# Residue replacements in a minibinder against a TonB C-terminal domain-containing protein

The target was a TonB C-terminal domain-containing protein from Sphingomonas.

Target sequence: MILLAALLLQLQAPPAPAPAPVIAPPPADWTQLPDLPLARHWPSGASLSPFVQAEVAAGRCAAAQRGSDGYVLRVDLAVLIDNAGTVRRIVPRAIGCPTVEQYSAGIVSRVTRDNVPTPQSDTWYRTALTFSWKD

Starting binder sequence: MYLYYRVELEDEETAEKVKEELRDRLYIFENLEYRMEEDPDDERVVGITVSSPFPLVLPHIMDLIFYDLDGEPMPGVKEVVLKERRLQ

All structures and binding outcomes described here were predicted by computation rather than measured.

## Asparagine in place of Asp24

With the starting binder as the template, asparagine in place of Asp24 was predicted to boost binding greatly. The aspartate, in the binder's first helix, had no steady target contact, and the asparagine only grazed target Arg88. So slight a contact did not explain the gain. This design became the template.

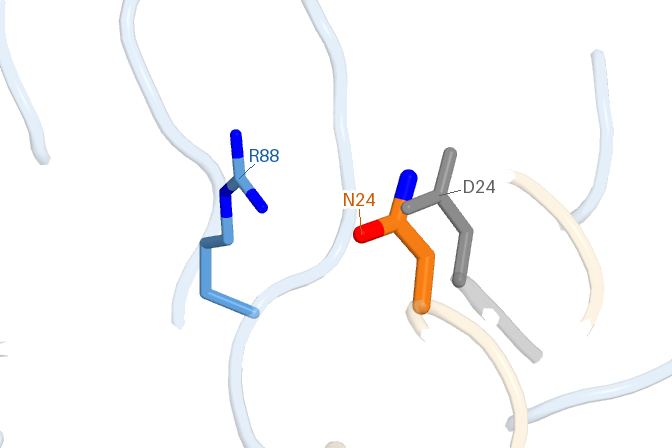
Asparagine (orange) in place of binder Asp24 (gray), with target Arg88 (blue). These views use one predicted model apiece and draw its polar contacts as dashes; the discussion ignores those that don't recur across predictions.

## Phenylalanine in place of Glu30

Predicted affinity decreased sharply with phenylalanine in place of Glu30. This loop glutamate had rested against target Arg89 in a salt bridge, whereas the uncharged ring only brushed target Arg89 and Ile90. Binder Asp68 also lost its salt bridge to target Arg113. The missing charge pairs probably contributed, and the template was kept.

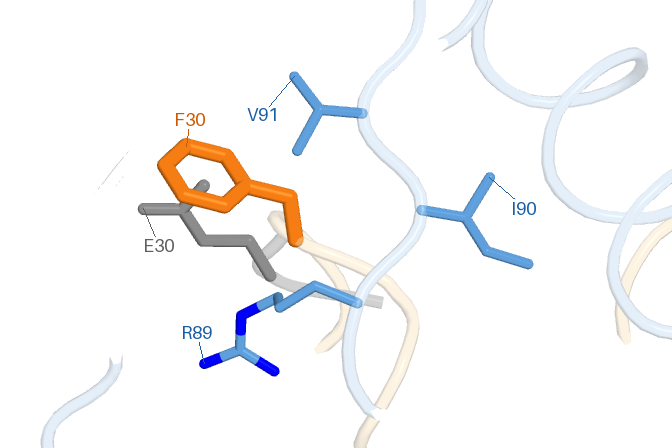
Phenylalanine in place of Glu30, with target Arg89, Ile90 and Val91.

## Lysine in place of Glu30

Lysine in place of Glu30 was predicted to impair binding severely. The contact with target Arg89 gave way to a faint one with target Gln102. Neither a positive nor an aromatic side chain had served here, which suggested that negative charge beside the arginine mattered. Glu30 stayed.

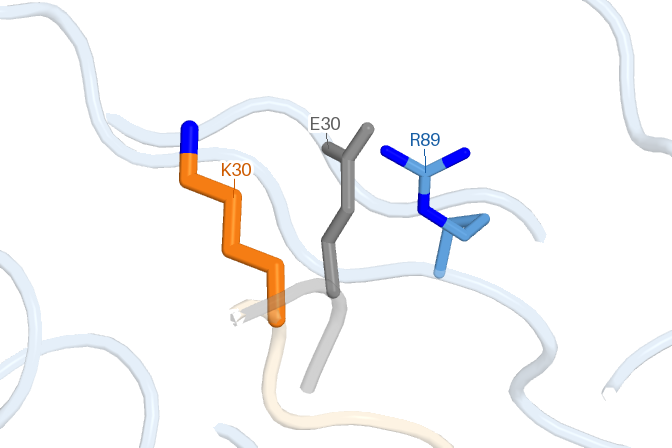
Lysine in place of Glu30, with target Arg89.

## Glutamate in place of Leu56 and valine in place of Lys83

Glutamate in place of Leu56, together with valine in place of Lys83, increased predicted affinity greatly. The loop leucine had leaned on target Arg60. Glutamate kept that contact, added a salt bridge to it and reached target Thr99, while binder Val57 gained contact with target Gln102. Position 83, in the binder's fourth strand, had no steady target contact before or after. This design alone could not apportion the credit, and both replacements entered the template.

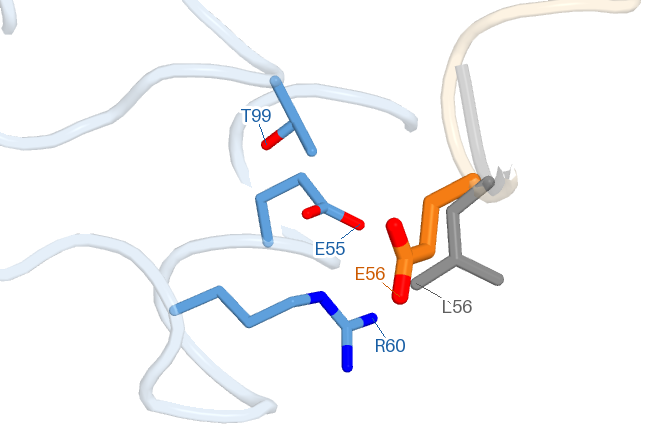
Glutamate in place of Leu56, with target Glu55, Arg60 and Thr99.

## Glycine in place of Arg35

Glycine in place of Arg35 left predicted affinity about the same. The arginine, in the binder's second strand, had only skimmed target Pro17, and glycine made no lasting contact. The long side chain apparently added little to the interface. The replacement was not retained.

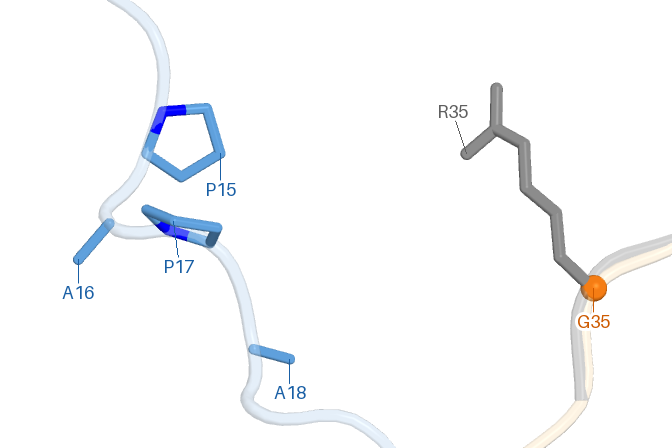
Glycine in place of Arg35, with target Pro15, Ala16, Pro17 and Ala18.

## Glutamate in place of Ile28 and serine in place of Ile61

A design with glutamate in place of Ile28 and serine in place of Ile61 showed a steep decrease in predicted affinity. In the binder's first helix, Ile28 had nestled against target Val87, Arg89 and Ile90. In the second, Ile61 had touched target Gln102. The new design could not be placed reliably on the target, so its contacts were unknown. Lost hydrophobic packing was a plausible cause, and neither replacement was kept.

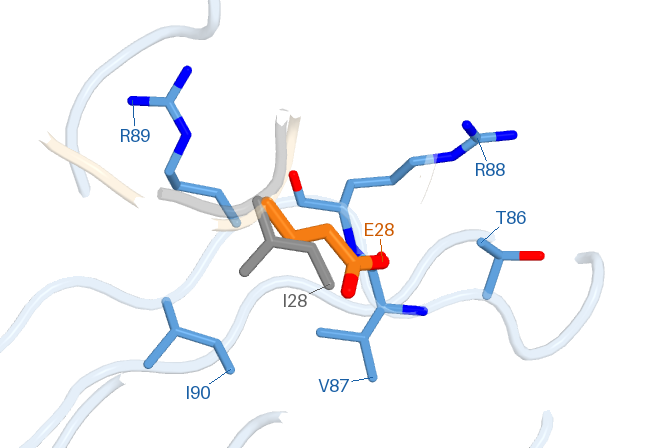
Glutamate in place of Ile28, laid onto the template's pose, with target Thr86, Val87, Arg88, Arg89 and Ile90.

## Glutamine in place of Phe54 and threonine in place of Val57

Glutamine in place of Phe54 and threonine in place of Val57 were together predicted to diminish binding greatly. The loop residue Phe54 had lain against target Pro98 and Gln102, and Val57, in the second helix, against target Phe51, Thr99, Gln102 and Tyr103. No dependable arrangement of the new complex emerged. Polar groups probably suited this partly nonpolar surface poorly, although the two effects could not be separated. The template stood.

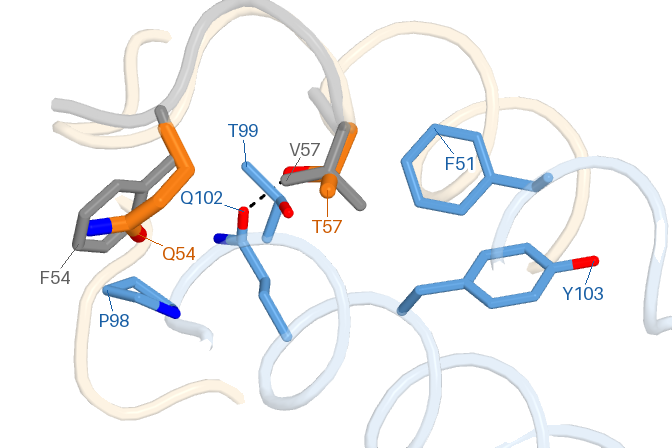
Glutamine in place of Phe54 and threonine in place of Val57, with target Phe51, Pro98, Thr99, Gln102 and Tyr103.

## Glutamate in place of Leu69

Glutamate in place of Leu69 was predicted to improve binding. The loop leucine had contacted target Pro43 and Arg110, and glutamate kept only the latter. A negative side chain may have suited the arginine's positive surroundings, although no salt bridge appeared. This design became the template.

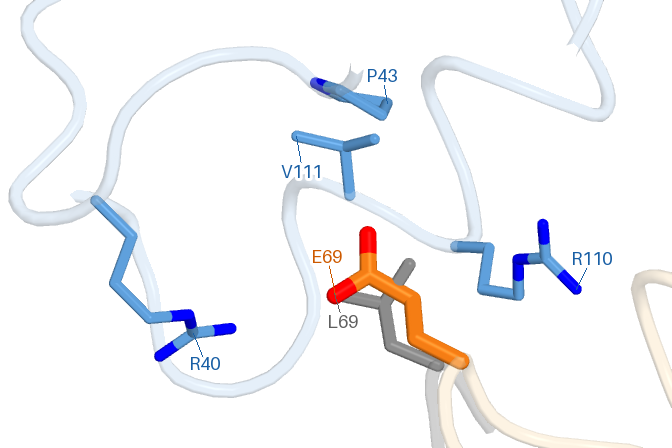
Glutamate in place of Leu69, with target Arg40, Pro43, Arg110 and Val111.

## Methionine in place of Ile65

With methionine in place of Ile65, predicted affinity decreased. The isoleucine, in the second helix, had scarcely reached target Arg113, whereas methionine hydrogen-bonded to it through its backbone. However, binder Asp68 traded its salt bridge with that arginine for a backbone hydrogen bond to target Arg110, and binder Glu56 came near the like-charged target Glu55. These shifts may have outweighed the new bonds. Ile65 stayed.

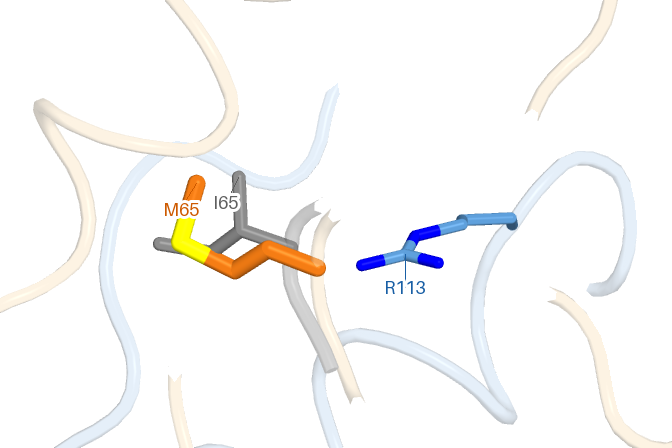
Methionine in place of Ile65, with target Arg113.

## Tyrosine in place of Val57

Tyrosine in place of Val57 was predicted to impair binding greatly. It kept valine's contacts with target Phe51, Thr99 and Gln102 but lost Tyr103. Although some contacts formed elsewhere, binder Tyr27 parted from target Ala20 and Pro21. The bulky ring probably shifted the binder's seating, and the replacement was discarded.

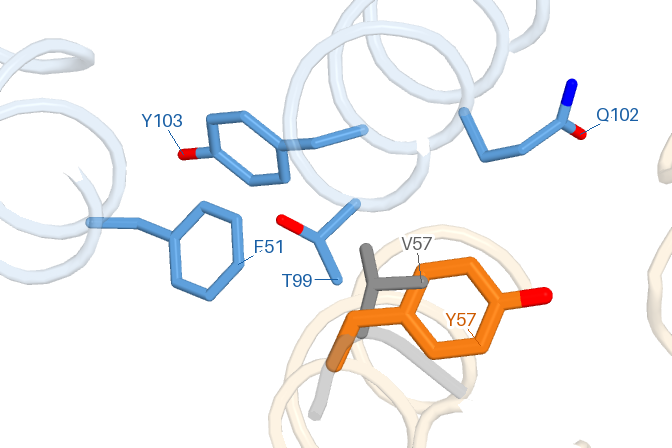
Tyrosine in place of Val57, with target Phe51, Thr99, Gln102 and Tyr103.

## Serine in place of Asn31

Predicted affinity was essentially unchanged by serine in place of Asn31. At this loop position, a glancing contact with target Gln102 became a hydrogen bond. Such a bond may bring little when it merely replaces bonds to water. The template kept Asn31.

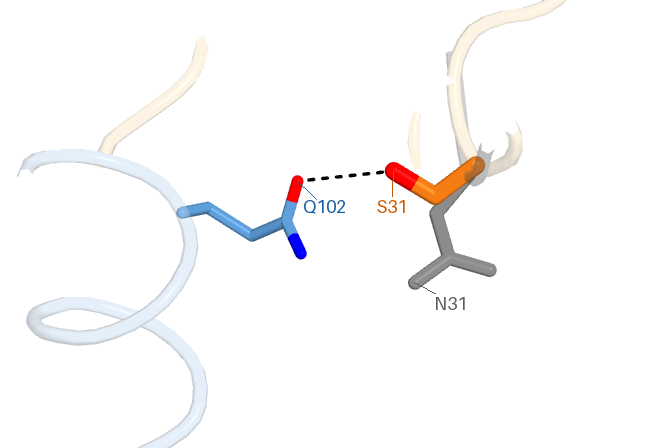
Serine in place of Asn31, with target Gln102.

## Glycine in place of Leu64

Glycine in place of Leu64 was predicted to diminish binding. From the second helix, leucine had covered target Tyr103, Gly106, Ile107 and Arg110. Glycine preserved only the backbone hydrogen bond to target Arg113. Losing the side-chain contacts with nothing in return was the likely cost, and glycine may also have loosened the helix. Leu64 stayed.

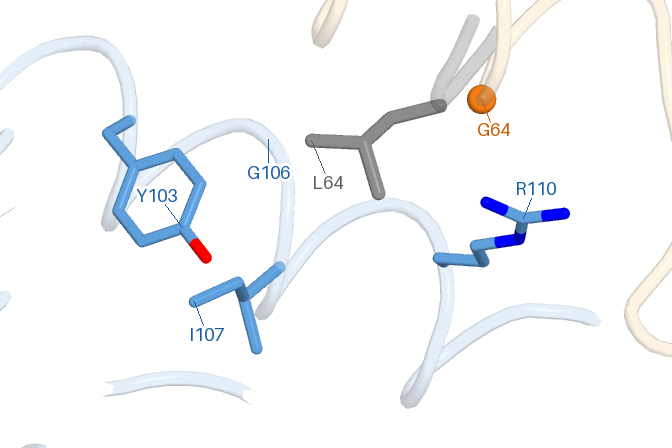
Glycine in place of Leu64, with target Tyr103, Gly106, Ile107 and Arg110.

## Glutamate in place of Ile28

On its own, glutamate in place of Ile28 decreased predicted affinity sharply. It still touched target Val87 and Ile90 and formed a hydrogen bond to target Ser109, but the backbone hydrogen bonds to target Arg89 and Ile90 disappeared. Binder Tyr27 also lost its hold on target Ala20 and Pro21. A charge beside these nonpolar side chains probably disturbed the backbone pairing. The template was unchanged.

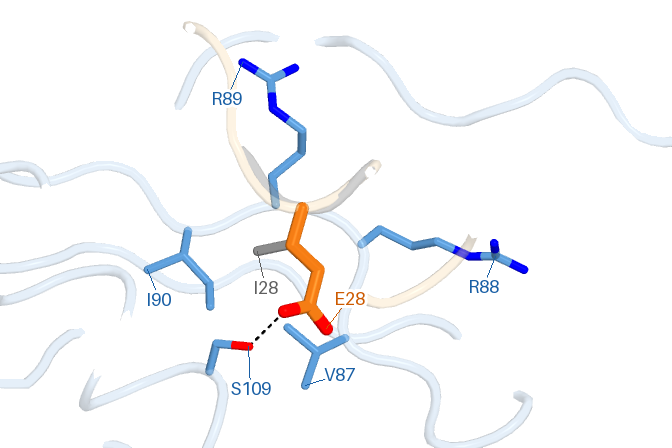
Glutamate in place of Ile28, with target Val87, Arg88, Arg89, Ile90 and Ser109.

## Aspartate in place of Leu64

Aspartate in place of Leu64 was predicted to leave binding about the same. It gave up leucine's packing against target Tyr103 and Ile107, but formed a salt bridge with target Arg110 and a hydrogen bond to the backbone of Ile107. Unlike glycine, it seemed to compensate for the lost packing. The replacement was not carried forward.

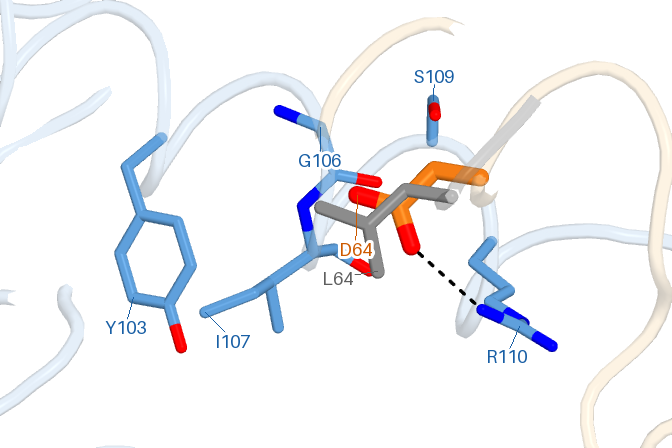
Aspartate in place of Leu64, with target Tyr103, Gly106, Ile107, Ser109 and Arg110.

## Glutamine in place of Val57

Glutamine in place of Val57 brought a large decrease in predicted affinity. Of valine's partners, it retained target Phe51 and Thr99 but lost Gln102 and Tyr103, while binder Ile28 lost packing against target Val87 and Arg89. Together with the tyrosine design, this suggested a site suited to a compact, nonpolar side chain. Val57 stayed.

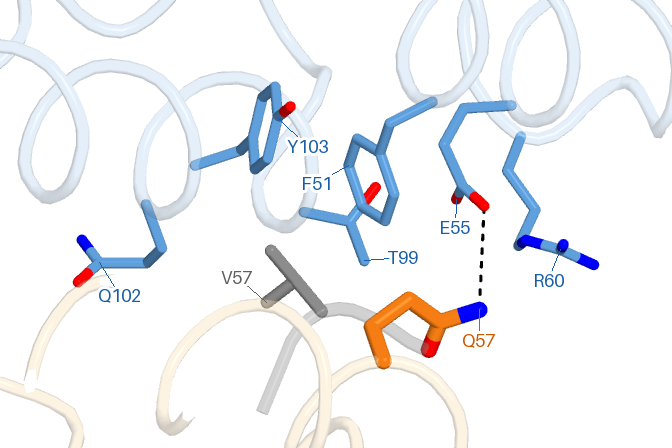
Glutamine in place of Val57, with target Phe51, Glu55, Arg60, Thr99, Gln102 and Tyr103.

## Leucine in place of Glu56

With leucine in place of Glu56, predicted affinity held roughly steady. The restored leucine touched target Arg60 without the salt bridge or the contact with target Thr99, and binder Tyr27 lost contacts near the target's N-terminus. The salt bridge thus seemed dispensable. Binder Val83 remained and may have accounted for the earlier joint gain, though no target contact explained how. The template kept Glu56.

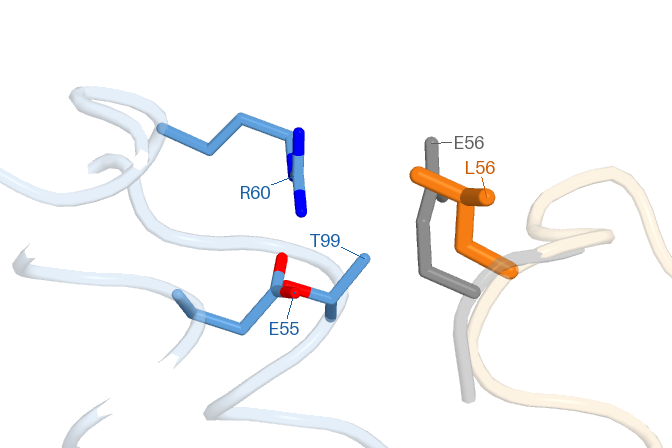
Leucine in place of Glu56, with target Glu55, Arg60 and Thr99.

## The final design

The best design carried asparagine in place of Asp24, glutamate in place of both Leu56 and Leu69, and valine in place of Lys83. Its predicted affinity was far higher than that of the starting binder, and its interface was modelled with confidence.

Final binder sequence: MYLYYRVELEDEETAEKVKEELRNRLYIFENLEYRMEEDPDDERVVGITVSSPFPEVLPHIMDLIFYDEDGEPMPGVKEVVLVERRLQ

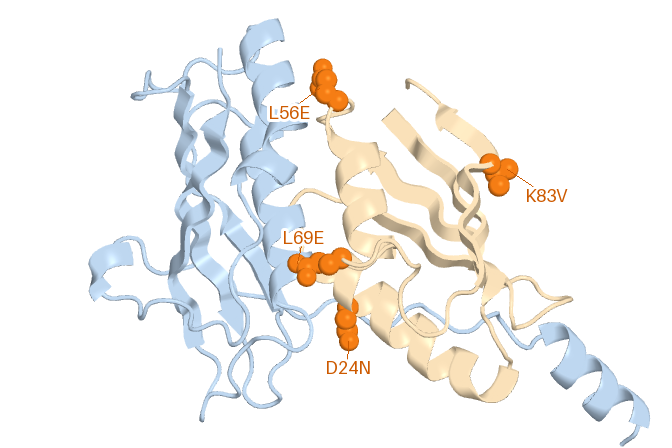
The final complex, with the target pale blue, the binder pale orange and side chains that differ from the start as orange spheres.

## What the predictions favored

The predictions favored nonpolar anchors on the binder's helices: isoleucine at 28, against target Val87, Arg89 and Ile90, and a compact valine at 57, against target Phe51 and Tyr103. Binder Tyr27, Phe54 and Ile61 extended the interface, although none was tested alone. Binder position 64 accepted either leucine for packing or aspartate for pairing with target Arg110.

In the binder's loops, glutamate was favored at 30 and 69, beside target Arg89 and Arg110 respectively, while position 56 tolerated glutamate or leucine. Binder Asn24 and possibly Val83 helped for reasons the contacts did not reveal.

The replacements to avoid were glutamate at 28, phenylalanine or lysine at 30, tyrosine or glutamine at 57, polar residues at 54 and 57 together, glycine at 64 and methionine at 65.